# Substitutions in an antibody Fv designed against a HicB family antitoxin

The target is a bacterial HicB family antitoxin from a type II toxin-antitoxin system, possibly a single domain of the full protein.

Target sequence: MHQTIKAFIHRENGHYIAECHEIAVVTQGKTIDEVVSNLQEAVALHLEGENLAEFNLAPHPTLLVTIELEPIPHAA

The site spans strands, helices and loops. Its nonpolar surface includes I17, A24, V26, A42, L45 and F55. Around these lie H46 and many glutamates, including E12, E19, E41, E48 and E50.

Starting Fv: VH: QVQLVQSGAEVKKPGASVKVSCKASGYTFEYDYMNWVRQAPRQGLEWMGMIYPYRGITRYAQKFKDRVTMTRDTSTSTVYMELSSLRSEDTAVYYCARTEGFYVSDFYPDYWGQGTLVTVSS VL: DIVMTQTPLSLSVTPGQPASISCRSSESLLTSYGISMLYWYLHKPGQPPQLLIYLASNRDSGVPDRFSGSGSGTDFTLKISRVEAEDVGVYYCMQSKHRRLTFGGGTKVEIK

Binder residues always carry the label VH or VL, and unlabelled residues belong to the target. Numbering is sequential along each chain and follows no antibody scheme. However plausible they look, all structures and binding effects here are computed, not measured.

## Step 1: VH S105Y

VH S105, in CDR-H3, only grazes E41 and L45. With tyrosine in its place, predicted binding is improved, and this variant becomes the current lead.

The ring lies against both helix residues and its hydroxyl hydrogen bonds to E41, so it probably fills space that serine leaves empty. Elsewhere, VH Y103 gains a hydrogen bond to Q28, and VL S32 gains one to E48.

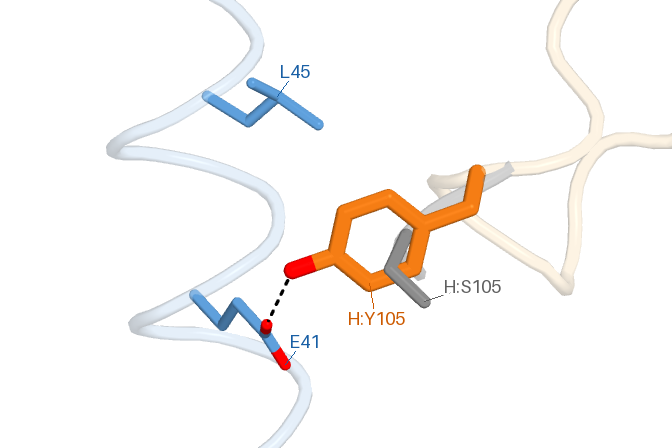
VH S105Y beside E41 and L45, with the old side chain in gray, the new one in orange and target residues in blue. Throughout, dashed lines are the polar contacts of just the one model drawn; the text counts only contacts that most of the models share.

## Step 2: VH Y52K and VH Y105R

VH Y52, in CDR-H2, rests on A24 and V26, while VH Y105 covers E41 and L45. Changing them to lysine and arginine is expected to hurt badly, and neither is kept.

The lysine still reaches A24 and V26. The arginine forms a salt bridge with E41 but leaves L45. Added positive charge seems a poor trade for aromatic packing here, though the two effects cannot be separated.

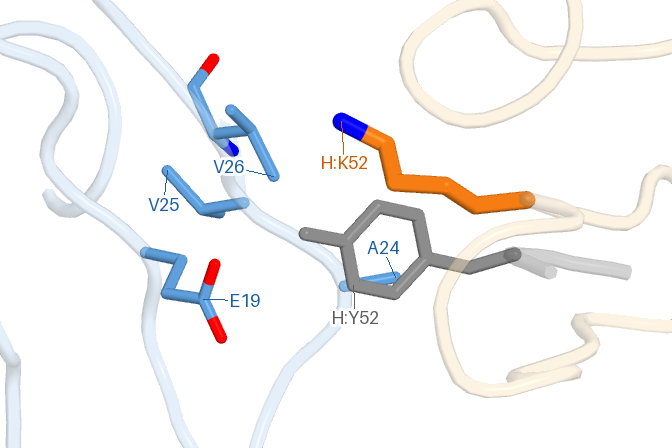
VH Y52K with E19, A24, V25 and V26.

## Step 3: VH Y52I and VL S32N

Isoleucine replaces the VH Y52 ring on A24 and V26, and asparagine replaces VL S32, a CDR-L1 residue that hydrogen bonds to E48. Predicted binding is reduced, so the current lead stands.

Isoleucine keeps both nonpolar partners, but asparagine makes no lasting contact. The cost could come from the lost bonding to E48, from a branched side chain fitting less well than a flat ring, or from both.

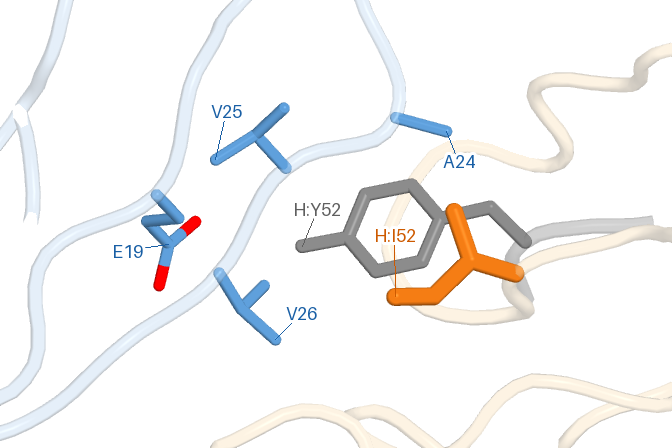
VH Y52I with E19, A24, V25 and V26.

## Step 4: VH Y54K and VL M37L

VH Y54, in CDR-H2, leans on E19, whereas VL M37, in CDR-L1, has no consistent partner. Lysine and leucine at these positions are expected to help, and both enter the current lead.

VH K54 stays against E19 and adds a salt bridge, while VL L37 reaches L45. VH Y52 also gains a hydrogen bond to E19. Each substitution suits its neighbor, one by charge and the other by hydrophobicity, so either may contribute.

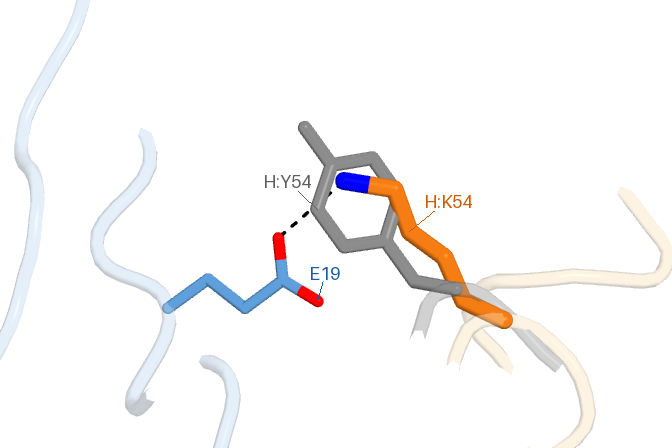
VH Y54K next to E19.

## Step 5: VL R100I

VL R100, in CDR-L3, forms salt bridges with E50 and E54. Isoleucine here sharply reduces predicted binding and is dropped.

The new side chain only brushes E50. Being short and uncharged, it cannot pair with either carboxylate, which is the likely source of the loss.

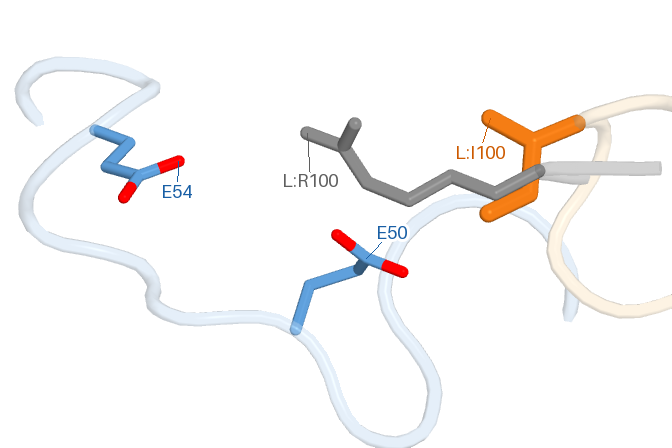
VL R100I with E50 and E54.

## Step 6: VH Y33W

VH Y33, in CDR-H1, sits on A24 and hydrogen bonds to its backbone. Tryptophan leaves predicted binding essentially unchanged, and the current lead keeps tyrosine.

The larger ring touches A24 and H46 but lacks the hydrogen bond. Extra packing may roughly offset the missing polar contact.

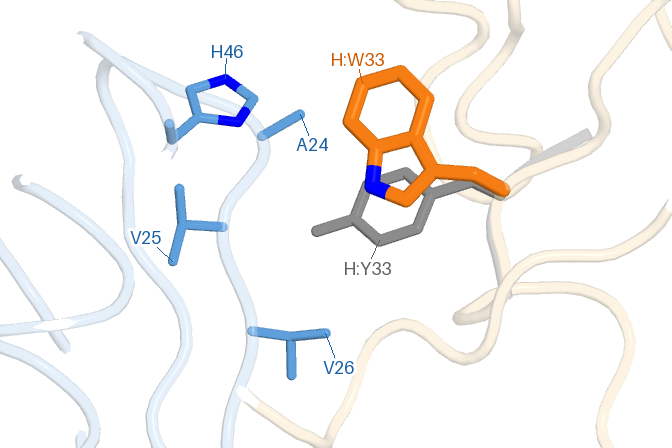
VH Y33W with A24, V25, V26 and H46.

## Step 7: VH R59L

VH R59, in CDR-H2, hydrogen bonds to H46 and forms a salt bridge with E50. Leucine is expected to make little difference and is not carried forward.

It gives up those interactions and settles against F55, while VH Y31 picks up E12 and I17. These gains may compensate, or the arginine may contribute less than its contacts suggest.

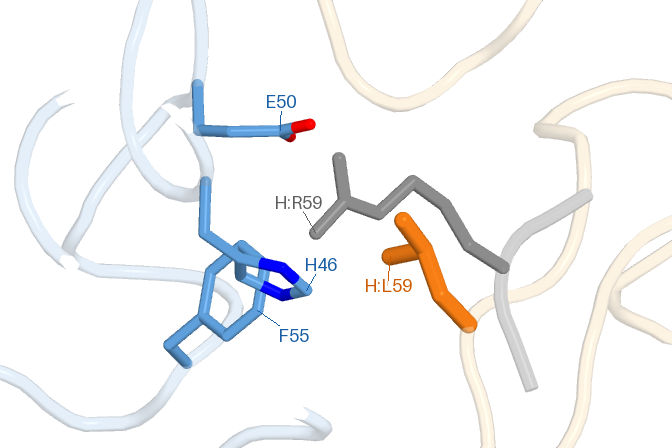
VH R59L with H46, E50 and F55.

## Step 8: VL R99S

VL R99, in CDR-L3, lies along L45 and H46. When it is shortened to serine, predicted binding is greatly reduced, so arginine stays.

Serine hydrogen bonds to E50 through both backbone and side chain but no longer covers the helix. The arginine's value appears to lie in its long packing surface, which the new hydrogen bonds do not replace.

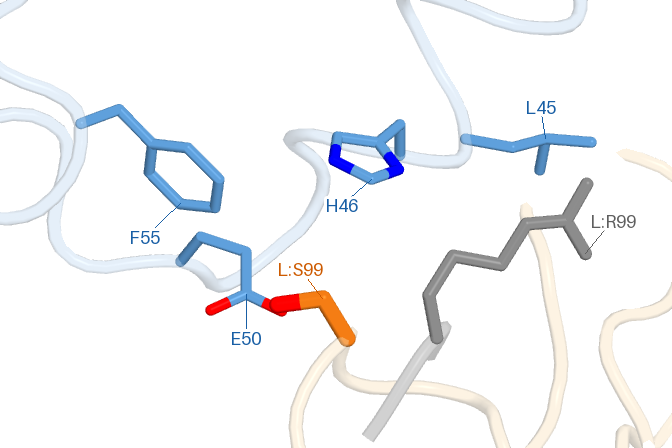
VL R99S with L45, H46, E50 and F55.

## Step 9: VH F102L, VL Y33K and VL K97R

VH F102, in CDR-H3, covers I17, V26, T27 and Q28, with a hydrogen bond from its backbone to T27. VL Y33, in CDR-L1, touches E41, and VL K97, in CDR-L3, contacts L45 and pairs with E48. Together the three substitutions improve predicted binding and join the current lead.

VH L102 covers the same strand residues without the hydrogen bond. VL K33 forms a salt bridge with E41, and VL R97 keeps only L45. VH Y31 also gains a hydrogen bond to E12. The new charge pair at E41 is a plausible cause, but no substitution is isolated here.

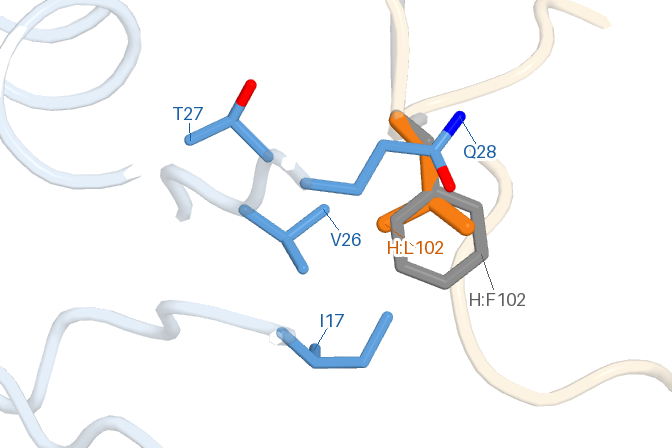
VH F102L with I17, V26, T27 and Q28.

## Step 10: VH Y33N and VH L102M

VH Y33 now contacts H46 as well as A24, and VH L102 rests on the strand patch around V26. The change to asparagine and methionine is expected to hurt, and the pair is set aside.

Asparagine hardly reaches A24 and loses both the backbone hydrogen bond and H46. Methionine retains most of the strand packing, and its backbone bonds to T27 and Q28. The missing ring is therefore the likelier cause, though that is unproven.

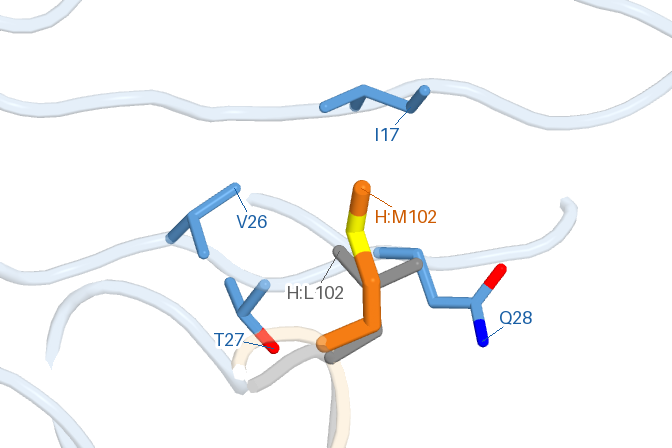
VH L102M with I17, V26, T27 and Q28.

## Step 11: VL L30V

VL L30, in CDR-L1, makes no stable contact with the target. Predicted binding is about the same with valine, and leucine is retained.

Valine does not engage the target either, as might be expected for a conservative change outside the contact surface.

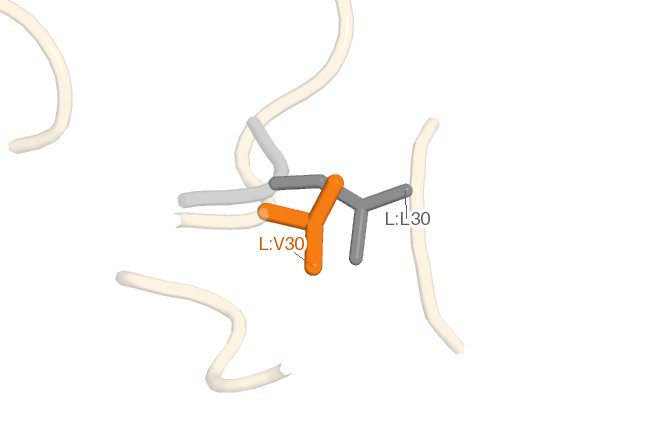
VL L30V, with no target residue near enough to draw.

## Step 12: VH Y33W

Tryptophan is tried in the updated lead, where VH Y33 bonds to the A24 backbone and touches A24 and H46. Predicted binding is effectively unchanged, so tyrosine remains.

Tryptophan keeps both packing partners without the hydrogen bond. Together with steps 6 and 10, this suggests that an aromatic ring matters more here than the hydroxyl.

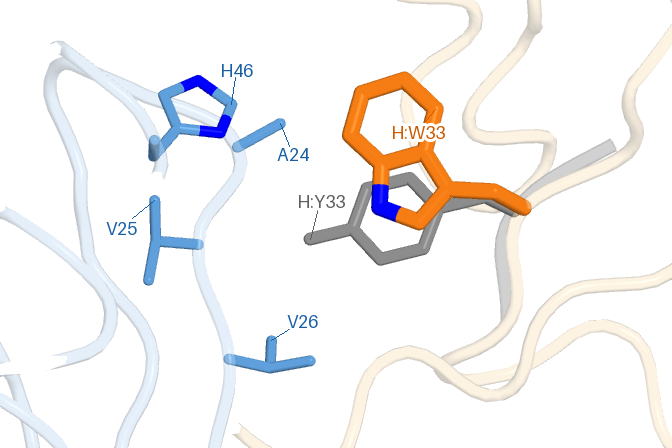
VH Y33W in the updated lead, with A24, V25, V26 and H46.

## Step 13: VH K54R and VL S32T

VH K54 pairs with E19, while VL S32 now only skims E41. These conservative substitutions are expected neither to help nor to hurt appreciably, and are not adopted.

Arginine preserves the salt bridge to E19, and threonine has no persistent contact. Either basic side chain seems to serve at VH position 54.

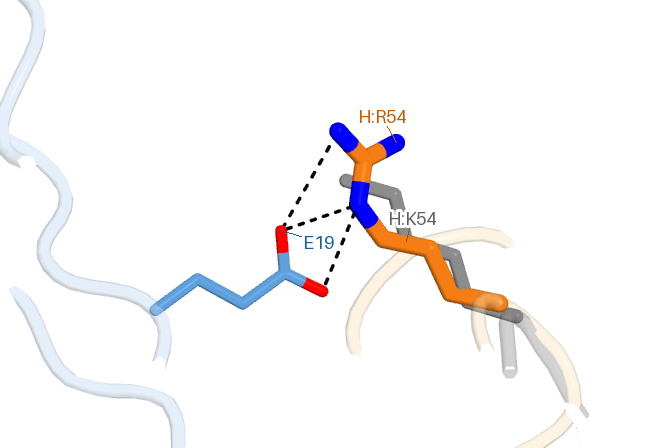
VH K54R next to E19.

## Step 14: VH R59V, VH V104H and VL K33H

VH R59 contacts H46, E50 and F55. VH V104, in CDR-H3, nestles against N38, E41 and A42, and VL K33 pairs with E41. With all three replaced, predicted binding falls steeply, and the current lead holds.

VH V59 scarcely meets H46, VH H104 keeps N38 and A42 but loses E41, and VL H33 offers E41 a hydrogen bond in place of a salt bridge. VH R55 also loses its salt bridge to E19. Since leucine is tolerated at VH position 59, the histidines are plausible causes, one bulky and the other largely uncharged, but valine may share the blame.

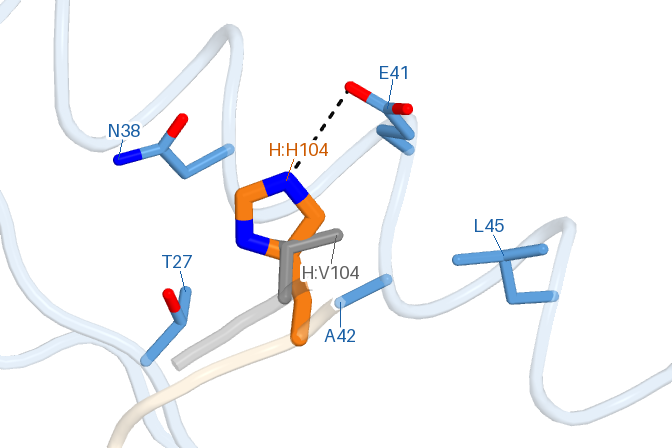
VH V104H with T27, N38, E41, A42 and L45.

## Step 15: VH Y31L and VL R100Q

VH Y31, in CDR-H1, hydrogen bonds to E12 and lies over I17 and V26. VL R100 pairs with E50. Leucine and glutamine here are expected to hurt substantially, and both are discarded.

Leucine has no steady partner, and glutamine makes only glancing contact with E50. As in step 5, removing the charge of VL R100 could explain much of the drop, which leaves the share due to VH Y31L uncertain.

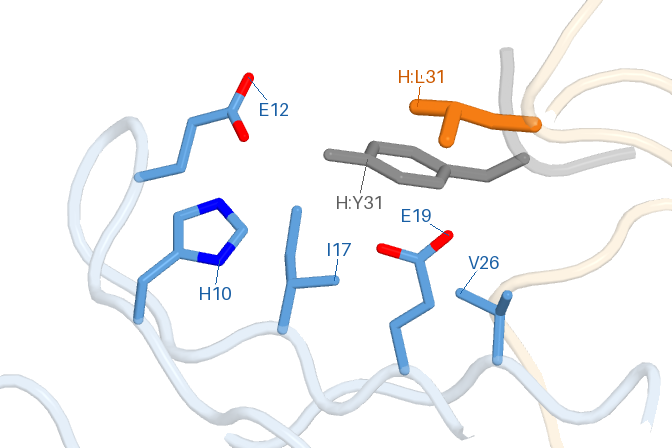
VH Y31L with H10, E12, I17, E19 and V26.

## Step 16: VH Y52N, VH Y103Q and VH F107Y

VH Y52 bonds to E19 and rests on A24 and V26. In CDR-H3, VH Y103 lightly touches Q28, and VH F107 sits against H46. The combination reduces predicted binding and is not kept.

VH N52 retains only A24, VH Q103 remains marginal, and VH Y107 loses H46. The salt bridge from VH R55 to E19 also disappears. Thinner packing and weaker engagement of E19 may both contribute.

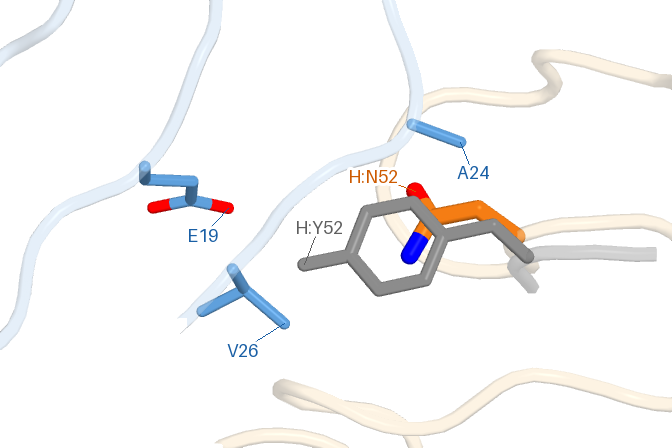
VH Y52N with E19, A24 and V26.

## Step 17: VL S32R

VL S32 makes only faint contact with E41. Arginine leaves predicted binding roughly unchanged, and serine stays.

The arginine also just grazes E41 and forms no salt bridge. Merely placing a positive charge near a glutamate appears to be insufficient.

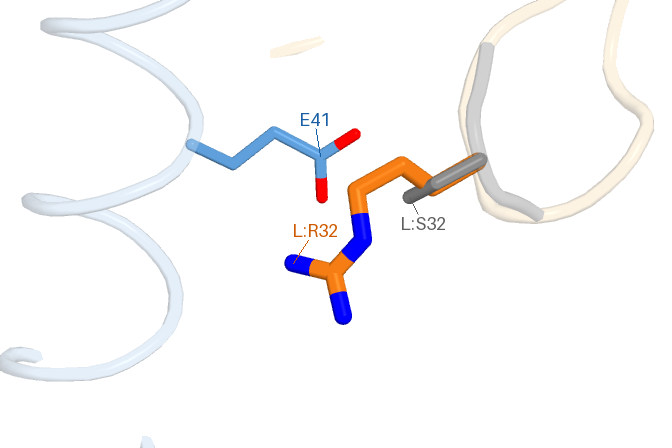
VL S32R near E41.

## The final design

The best design is the lead from step 9, with predicted binding greatly improved over the start. It carries VH Y54K, VH F102L, VH S105Y, VL Y33K, VL M37L and VL K97R, and its interface is modelled with confidence.

Final Fv: VH: QVQLVQSGAEVKKPGASVKVSCKASGYTFEYDYMNWVRQAPRQGLEWMGMIYPKRGITRYAQKFKDRVTMTRDTSTSTVYMELSSLRSEDTAVYYCARTEGLYVYDFYPDYWGQGTLVTVSS VL: DIVMTQTPLSLSVTPGQPASISCRSSESLLTSKGISLLYWYLHKPGQPPQLLIYLASNRDSGVPDRFSGSGSGTDFTLKISRVEAEDVGVYYCMQSRHRRLTFGGGTKVEIK

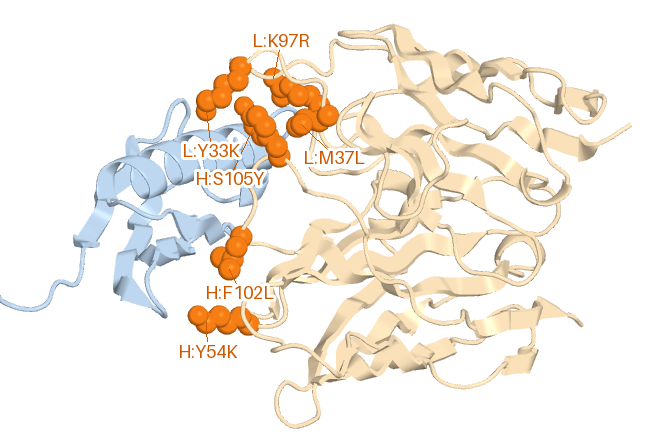
The final complex, with the target in pale blue, the binder in pale orange and side chains that differ from the start as orange spheres.

## What this target wants from a binder

The predictions favor a binder that covers the nonpolar strand and helix surfaces while pairing basic side chains directly with the surrounding glutamates. Single substitutions give the clearest evidence for three positions: a positive charge at VL R100 facing E50, a long side chain at VL R99 across L45 and H46, and a hydrogen-bonding ring at VH Y105 over E41 and L45.

Less direct evidence, from combined substitutions, favors lysine or arginine at VH position 54 for E19, lysine at VL position 33 for E41, and aromatic rings at VH positions 31, 33 and 52 around I17, A24 and V26. Nonpolar VH L102 on the strands, with compact VH V104 and VL L37 on the helix, completes the favored surface.

The predictions argue against neutralizing VL R100, shortening VL R99 to serine, or exchanging the well-packed tyrosines for nonaromatic residues. VL positions 30 and 32 offer little gain among the residues tried, and VH R59 can become leucine at little predicted cost. A new hydrogen bond or salt bridge is unlikely to help if it comes at the price of packing that covers L45 and H46.